# A minibinder against a YbjN domain-containing protein

The starting design was a 94-residue minibinder, modelled with its strands against the sheet of a YbjN domain-containing protein from Thermomonosporaceae. All structures and outcomes here were predicted, with no binding measurements behind them.

Target: MPQSGVIRPDLDRIERILERLQVASIRDTRGRLATRWQCYSLFFTFDGDGEVYAARTIYDRFFTVDDKPALRAVLDEWNRDTVGLKVYTATDDDGTVIIVSEATTHIGGGVTSEQFAATTTAWLNAAGSFHLWLGPRLFLAGLPGDPV

Starting binder: GTVDLDGEPLAAFVSNGALFLFDADDNLVSFARVDLDADERSVARAVRRFARRFLRRRGVDPRGRSVPVLVSAYNANDEFVQFSLDVDLDEDDN

A model of the two together, with the target as the first chain:
């Protein structure tokens, strides 16, 4: 008899959640699942040999290293006031800067189907809230960014 | 921010005229604007060139590597497309 309530989370469960929300998604052979939103892309992965469940976003606008101090001030406001979604910048060798958000949780001890769906839904909502919050803040800080 | 990728597999994401590379732990390690159509041929060519350059600049041999790619973008006809492919870094671009 299978153990009641405890599951091994996988991309199929995430896809079913997204299907119910009528959100298209795509997966690759590496086990990444991507979905597209109005101003950001969101990725789901299982890191650390399946022990860590993660969601990450990439904001559509590009910035430069000169923008980083002002960007940090904006992002620090979010991180001070919000738990469960960490936001930060990534910088490439040519000085291009992007904004990333990240949520992670350990699942190595197992989760119920209901816990997994609630976590996934909470992360989808948090990502949406961050990006709705972000645009106006960037505008007020004079940081519109360059379109991708 | 330079990330050393000695021997680790890469993965890529392509969207809206941008290309992103990730390391084995899904950390974003490189990205750039790219001017391409969101079709398999154009994407494979762009990823191959970008990943080869990234690896060679870091002294890493690109031969024998395959890069899984996710694409979520608008194509030349303003149609939203999503697909995945694996890009072999040994193949010729021409």
């Amino acid at each position: 008899m299978p153990q009641s309530g405890v599951i091994r989370p996988d991309l199929d469960r995430i896809e079913r959640i997204l299907e119910r929300l009528q959100v298209a998604s795509i997966r690759d052979t590496r086990g990444r699942l991507a979905t597209r939103w109005q101003c950001y892309s969101l990725f789901f992965t299982f890191d650390g040999d399946g022990e860590v469940y993660a969601a990450r976003t990439i904001y559509d606008r590009f910035f430069t290293v000169d923008d980083k101090p002002a960007l940090r001030a904006v992002l620090d406001e979010w991180n001070r006031d919000t738990v469960g979604l960490k936001v930060y910048t990534a910088t490439d060798d040519d000085g291009t800067v992007i904004i990333v958000s990240e949520a992670t949780t350990h699942i190595g001890g197992g989760v119920t189907s209901e816990q997994f769906a609630a976590t996934t839904t909470a992360w989808l909502n948090a990502a949406g809230s961050f990006h709705l919050w972000l645009g106006p803040r960037l505008f007020l800080a004079g940081l519109p960014g360059d379109p991708v | 921010g330079t990330v050393d990728l000695d021997g680790e597999p890469l993965a890529a994401f392509v969207s809206n005229g941008a290309l992103f590379l990730f390391d084995a732990d899904d950390n974003l390690v490189s990205f750039a604007r790219v001017d391409l159509d969101a079709d398999e041929r154009s994407v494979a060519r762009a990823v191959r060139r970008f990943a080869r350059r990234f690896l060679r600049r870091r002294g890493v041999d690109p031969r024998g590597r395959s890069v899984p790619v996710l694409v979520s973008a608008y194509n030349a006809n303003d149609e939203f497309v999503q697909f995945s492919l694996d890009v072999d870094l040994d193949e010729d671009d021409n």

The binder's Phe13 rested on target Ser41 and Phe43, Phe20 on target Ile58 and Ile98, and Phe31 on the target's Ala90–Ile98 stretch. Each step mutated the parent sequence, meaning the best binder so far.

## Ser11 and Trp13

Once serine in place of Ala11 and tryptophan in place of Phe13 were considered, binding was expected to decrease relative to the parent sequence. On the first strand, Ser11 added a hydrogen bond to target Arg30, while Trp13 reached target Ala34 but left Phe43. Losing that aromatic contact may have outweighed the gains.

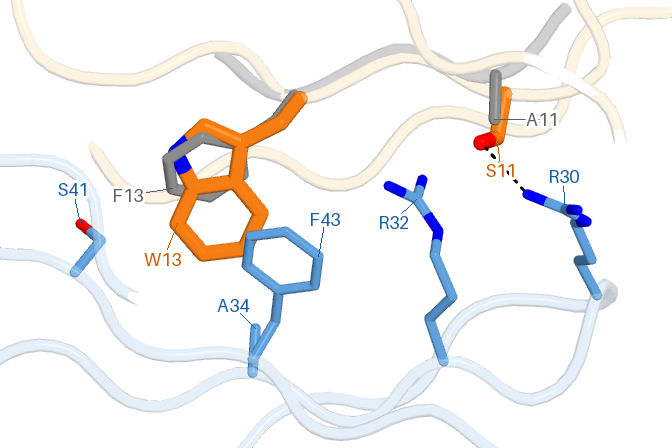
Tryptophan in place of Phe13 and serine in place of Ala11 near target Arg30, Ser41 and Phe43, with old side chains gray, new ones orange and target residues blue. These views use one predicted model apiece and draw its polar contacts as dashes; a bond that most other predictions lack is treated as absent in the text.

## Trp15 and Asn68

Tryptophan in place of Ser15, with asparagine in place of Pro68, likely made a looser binder. Trp15 settled against target Arg36 and Asp60, but Asn68, on the fourth strand, gave up proline's packing on target Asp28 and Arg30. Either mutation could have been responsible.

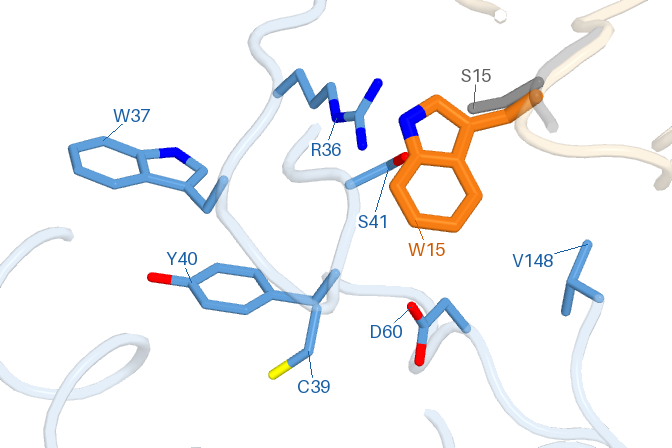
Tryptophan in place of Ser15, near target Arg36 and Asp60.

## Tyr13 and Glu69

Next came tyrosine in place of Phe13 and glutamate in place of Val69, and predicted affinity fell sharply. No reliable complex emerged. Val69 had made no lasting target contact, so a charge there may have disturbed the binder's fold, though the added hydroxyl could also have been at fault.

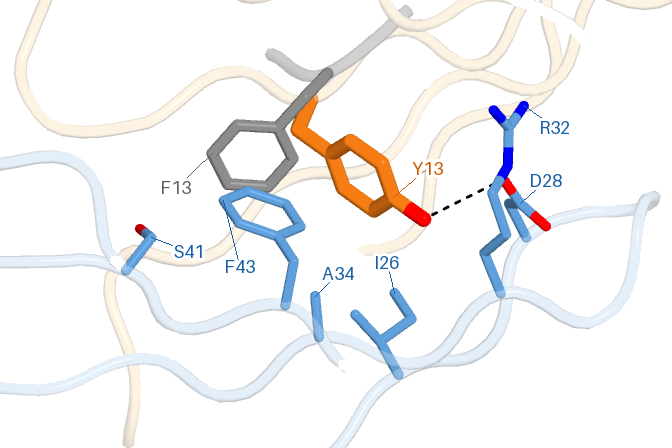
Tyrosine in place of Phe13, near target Ser41 and Phe43.

## Ser11 and Tyr20

Introducing serine in place of Ala11 and tyrosine in place of Phe20 gave tighter predicted binding. Ser11 traded packing on target Arg30 for a hydrogen bond to Arg32. On the second strand, Tyr20 kept target Ile58 and Ile98 and added Phe62, plausibly covering that hydrophobic patch more fully. Both mutations entered the parent sequence.

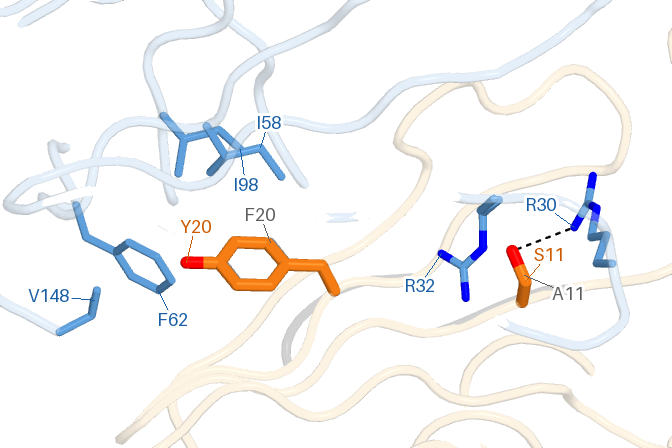
Tyrosine in place of Phe20 and serine in place of Ala11, near target Arg32, Ile58, Phe62 and Ile98.

## Val12 and Glu31

With valine in place of Ala12 and glutamate in place of Phe31, binding would probably have been badly compromised. The model found no dependable placement. Ala12's backbone had bonded to target Arg32, and third-strand Phe31 had lain against target Asp92, which might repel a glutamate.

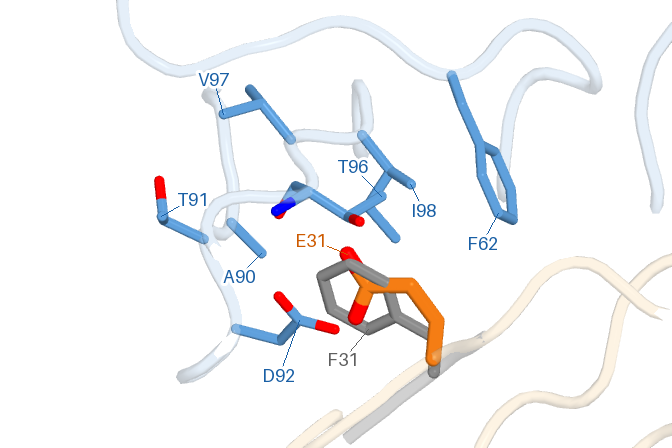
Glutamate in place of Phe31, near target Asp92 and Ile98.

## Asn12 and Ala25

For the variant with asparagine in place of Ala12 and alanine in place of Asp25, binding was expected to decrease steeply. Docking was again uncertain. Loop residue Asp25 had only grazed target Asp47, so suspicion fell on position 12, which may lack room for larger side chains.

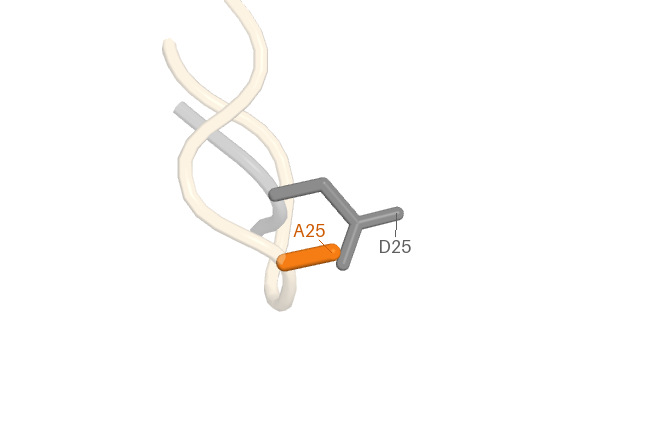
Alanine in place of Asp25, with no target residue close enough to draw.

## Gln11 and Phe32

Glutamine in place of Ser11, with phenylalanine in place of Ala32, likely loosened binding. Gln11 leaned on target Arg30 without serine's bond to Arg32, and Phe32 merely brushed target Phe62 and Asp94. The binder shifted and lost Ala12's backbone bond, apparently gaining little from the extra bulk.

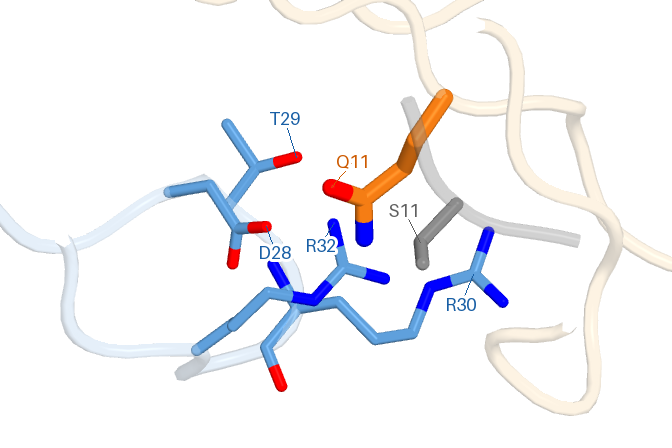
Glutamine in place of Ser11, near target Arg30 and Arg32.

## Trp13 and Leu39

Tryptophan in place of Phe13 was paired with leucine in place of Asp39, and predicted affinity rose. The binder shifted, and Trp13 spanned target Ile26, Asp28, Ala34, Ser41 and Phe43, hydrogen-bonding to Ser41. The binder's Ser15 and Asn16 gained bonds to target Arg36, while Ala12 lost its backbone bond. Helix position 39 had no steady target contact before or after.

Tryptophan had fared differently in the first step, so its fit may have depended on Tyr20 or Leu39. Both new mutations joined the parent sequence.

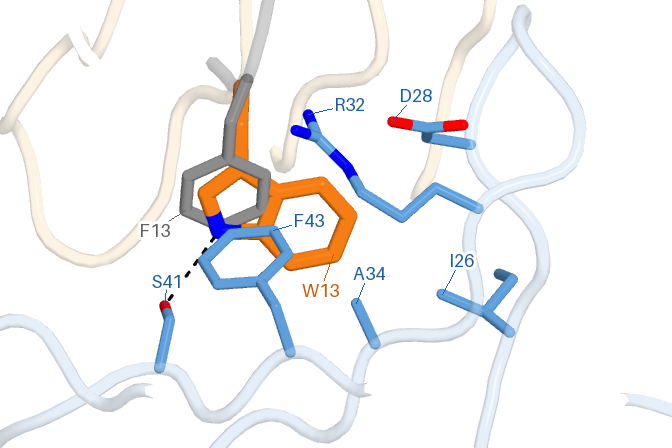
Tryptophan in place of Phe13, near target Ile26, Ala34, Ser41 and Phe43.

## His16 and Val18

Introducing histidine in place of Asn16 and valine in place of Ala18 gave looser predicted binding. His16 still bonded to target Arg36 and Asp60, but lost that loop position's bonds to the backbone of target Trp37 and Gln38. Val18 kept alanine's partners, target Phe62 and Val148, while the binder's Tyr20 lost Phe62.

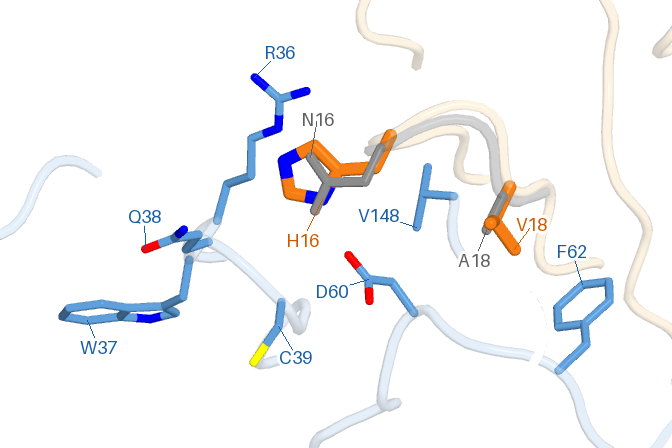
Histidine in place of Asn16 and valine in place of Ala18, near target Arg36, Asp60 and Phe62.

## Val10 and Glu26

With valine in place of Leu10 and glutamate in place of Asp26, binding would probably have been about unchanged. Position 10 stayed marginal beside target Arg30. Glu26 exchanged salt bridges with target Arg30 and Arg32 for packing on Arg32, suggesting those bridges were dispensable. Neither mutation was kept.

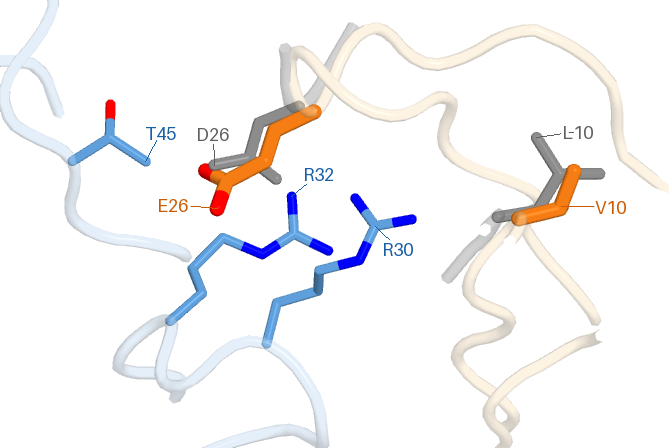
Glutamate in place of Asp26 and valine in place of Leu10, near target Arg30 and Arg32.

## Glu23 and Trp74

Once glutamate in place of Asp23 and tryptophan in place of Tyr74 were considered, binding was expected to stay roughly level. Glu23 preserved a backbone bond to target Arg30, which needs no particular side chain. Trp74 kept target Arg36 and added Ile26, perhaps offset by the binder's Ser30 losing its bond to target Asp92. The parent sequence stood.

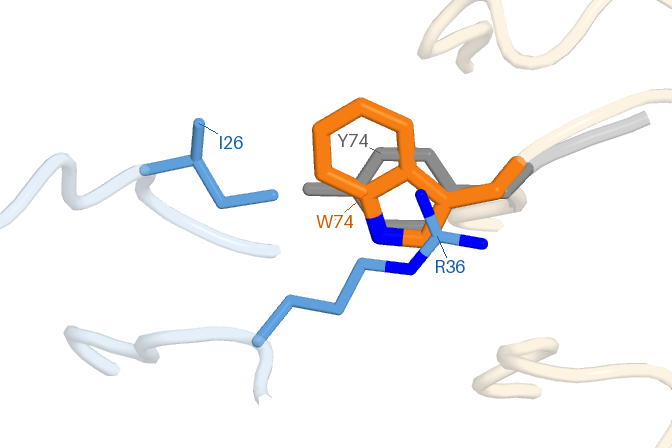
Tryptophan in place of Tyr74, near target Ile26 and Arg36.

## Gln16 and Leu22

Glutamine in place of Asn16, with leucine in place of Phe22, likely made a much looser binder. Of asparagine's hydrogen bonds, the longer Gln16 retained only that to the backbone of target Trp37. Leu22 kept target Arg32 but lost Phe43, and the binder's Trp13 left target Ser41. Polar and aromatic losses probably added up.

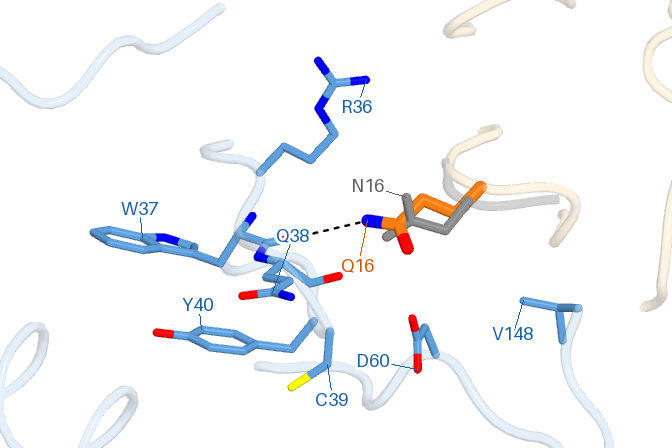
Glutamine in place of Asn16, near target Arg36, Trp37 and Asp60.

## Ile18 and Gly30

Next came isoleucine in place of Ala18 and glycine in place of Ser30, and predicted affinity dropped heavily. Ile18 added contact with target Asp60, but Tyr20 again lost target Phe62. Gly30 forfeited the hydrogen bond to target Asp92 and may have made the third strand too flexible.

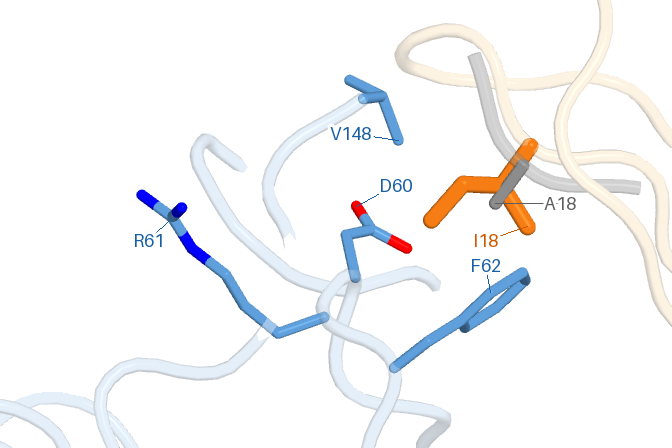
Isoleucine in place of Ala18, near target Asp60, Phe62 and Val148.

## Ile18 and Met33

Introducing isoleucine in place of Ala18 and methionine in place of Arg33 gave looser predicted binding. Neutral Met33 kept target Phe62 but lost the salt bridge to Asp146. Ile18 swapped target Val148 for Asp60, and Tyr20 once more lost target Phe62, suggesting that branching at position 18 crowded it.

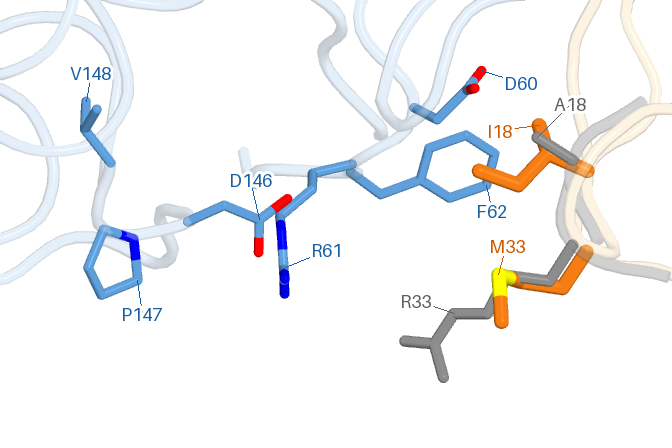
Isoleucine in place of Ala18 and methionine in place of Arg33, near target Phe62 and Asp146.

## Lys74 and Ile80

With lysine in place of Tyr74 and isoleucine in place of Phe80, binding would probably have been severely compromised. Ile80 still met target Ile26, but Lys74 lost tyrosine's packing on target Arg36, possibly through charge repulsion. The binder's Asn16 also lost its bonds to the target backbone.

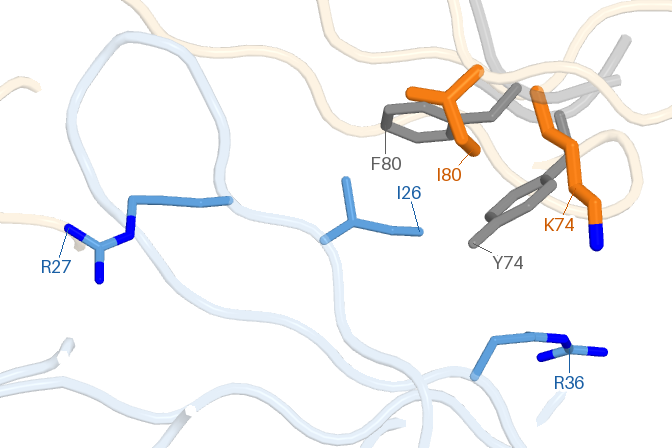
Lysine in place of Tyr74 and isoleucine in place of Phe80, near target Ile26 and Arg36.

## Lys18 and Gln31

For the variant with lysine in place of Ala18 and glutamine in place of Phe31, binding was expected to stay about level. Lys18 formed a salt bridge with target Asp146 and bonded to the Asp60 backbone. Gln31 lost packing on target Ala90, Thr91 and Val97 but bonded to the Thr96 backbone. These polar gains may have balanced the lost packing, and neither mutation was kept.

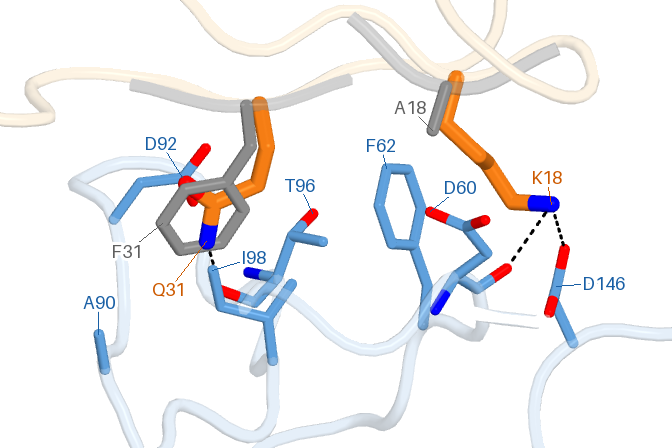
Glutamine in place of Phe31 and lysine in place of Ala18, near target Asp60, Thr96 and Asp146.

## The resulting design

The best design carried Ser11, Trp13, Tyr20 and Leu39, and was predicted to bind far better than the start. Its Tyr20 also hydrogen-bonded to target Asp60 and the Tyr59 backbone.

Final binder: GTVDLDGEPLSAWVSNGALYLFDADDNLVSFARVDLDALERSVARAVRRFARRFLRRRGVDPRGRSVPVLVSAYNANDEFVQFSLDVDLDEDDN

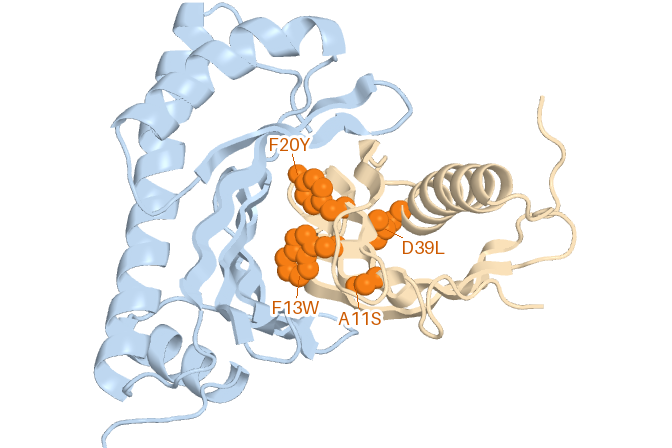
The final complex, with the target pale blue, the binder pale orange and side chains that differ from the start as orange spheres.

## What the predictions favor

Mutations came in pairs, so these preferences are inferences. The predictions favored aromatics on the target's sheet: binder Tyr20 against target Ile58 and Phe62, Trp13 (in this background) and Phe22 around target Phe43, and a ring at position 74 against target Arg36. Phe31 covered the target's Ala90–Ile98 stretch, though glutamine was tolerated alongside Lys18.

Among the binder's polar residues, they favored Asn16 between target Arg36 and Asp60, Ser30 beside target Asp92, and Arg33 facing target Asp146. They argued against enlarging Ala12, branched residues at binder position 18, glycine at 30, and like charges facing each other, as with Glu31 or Lys74.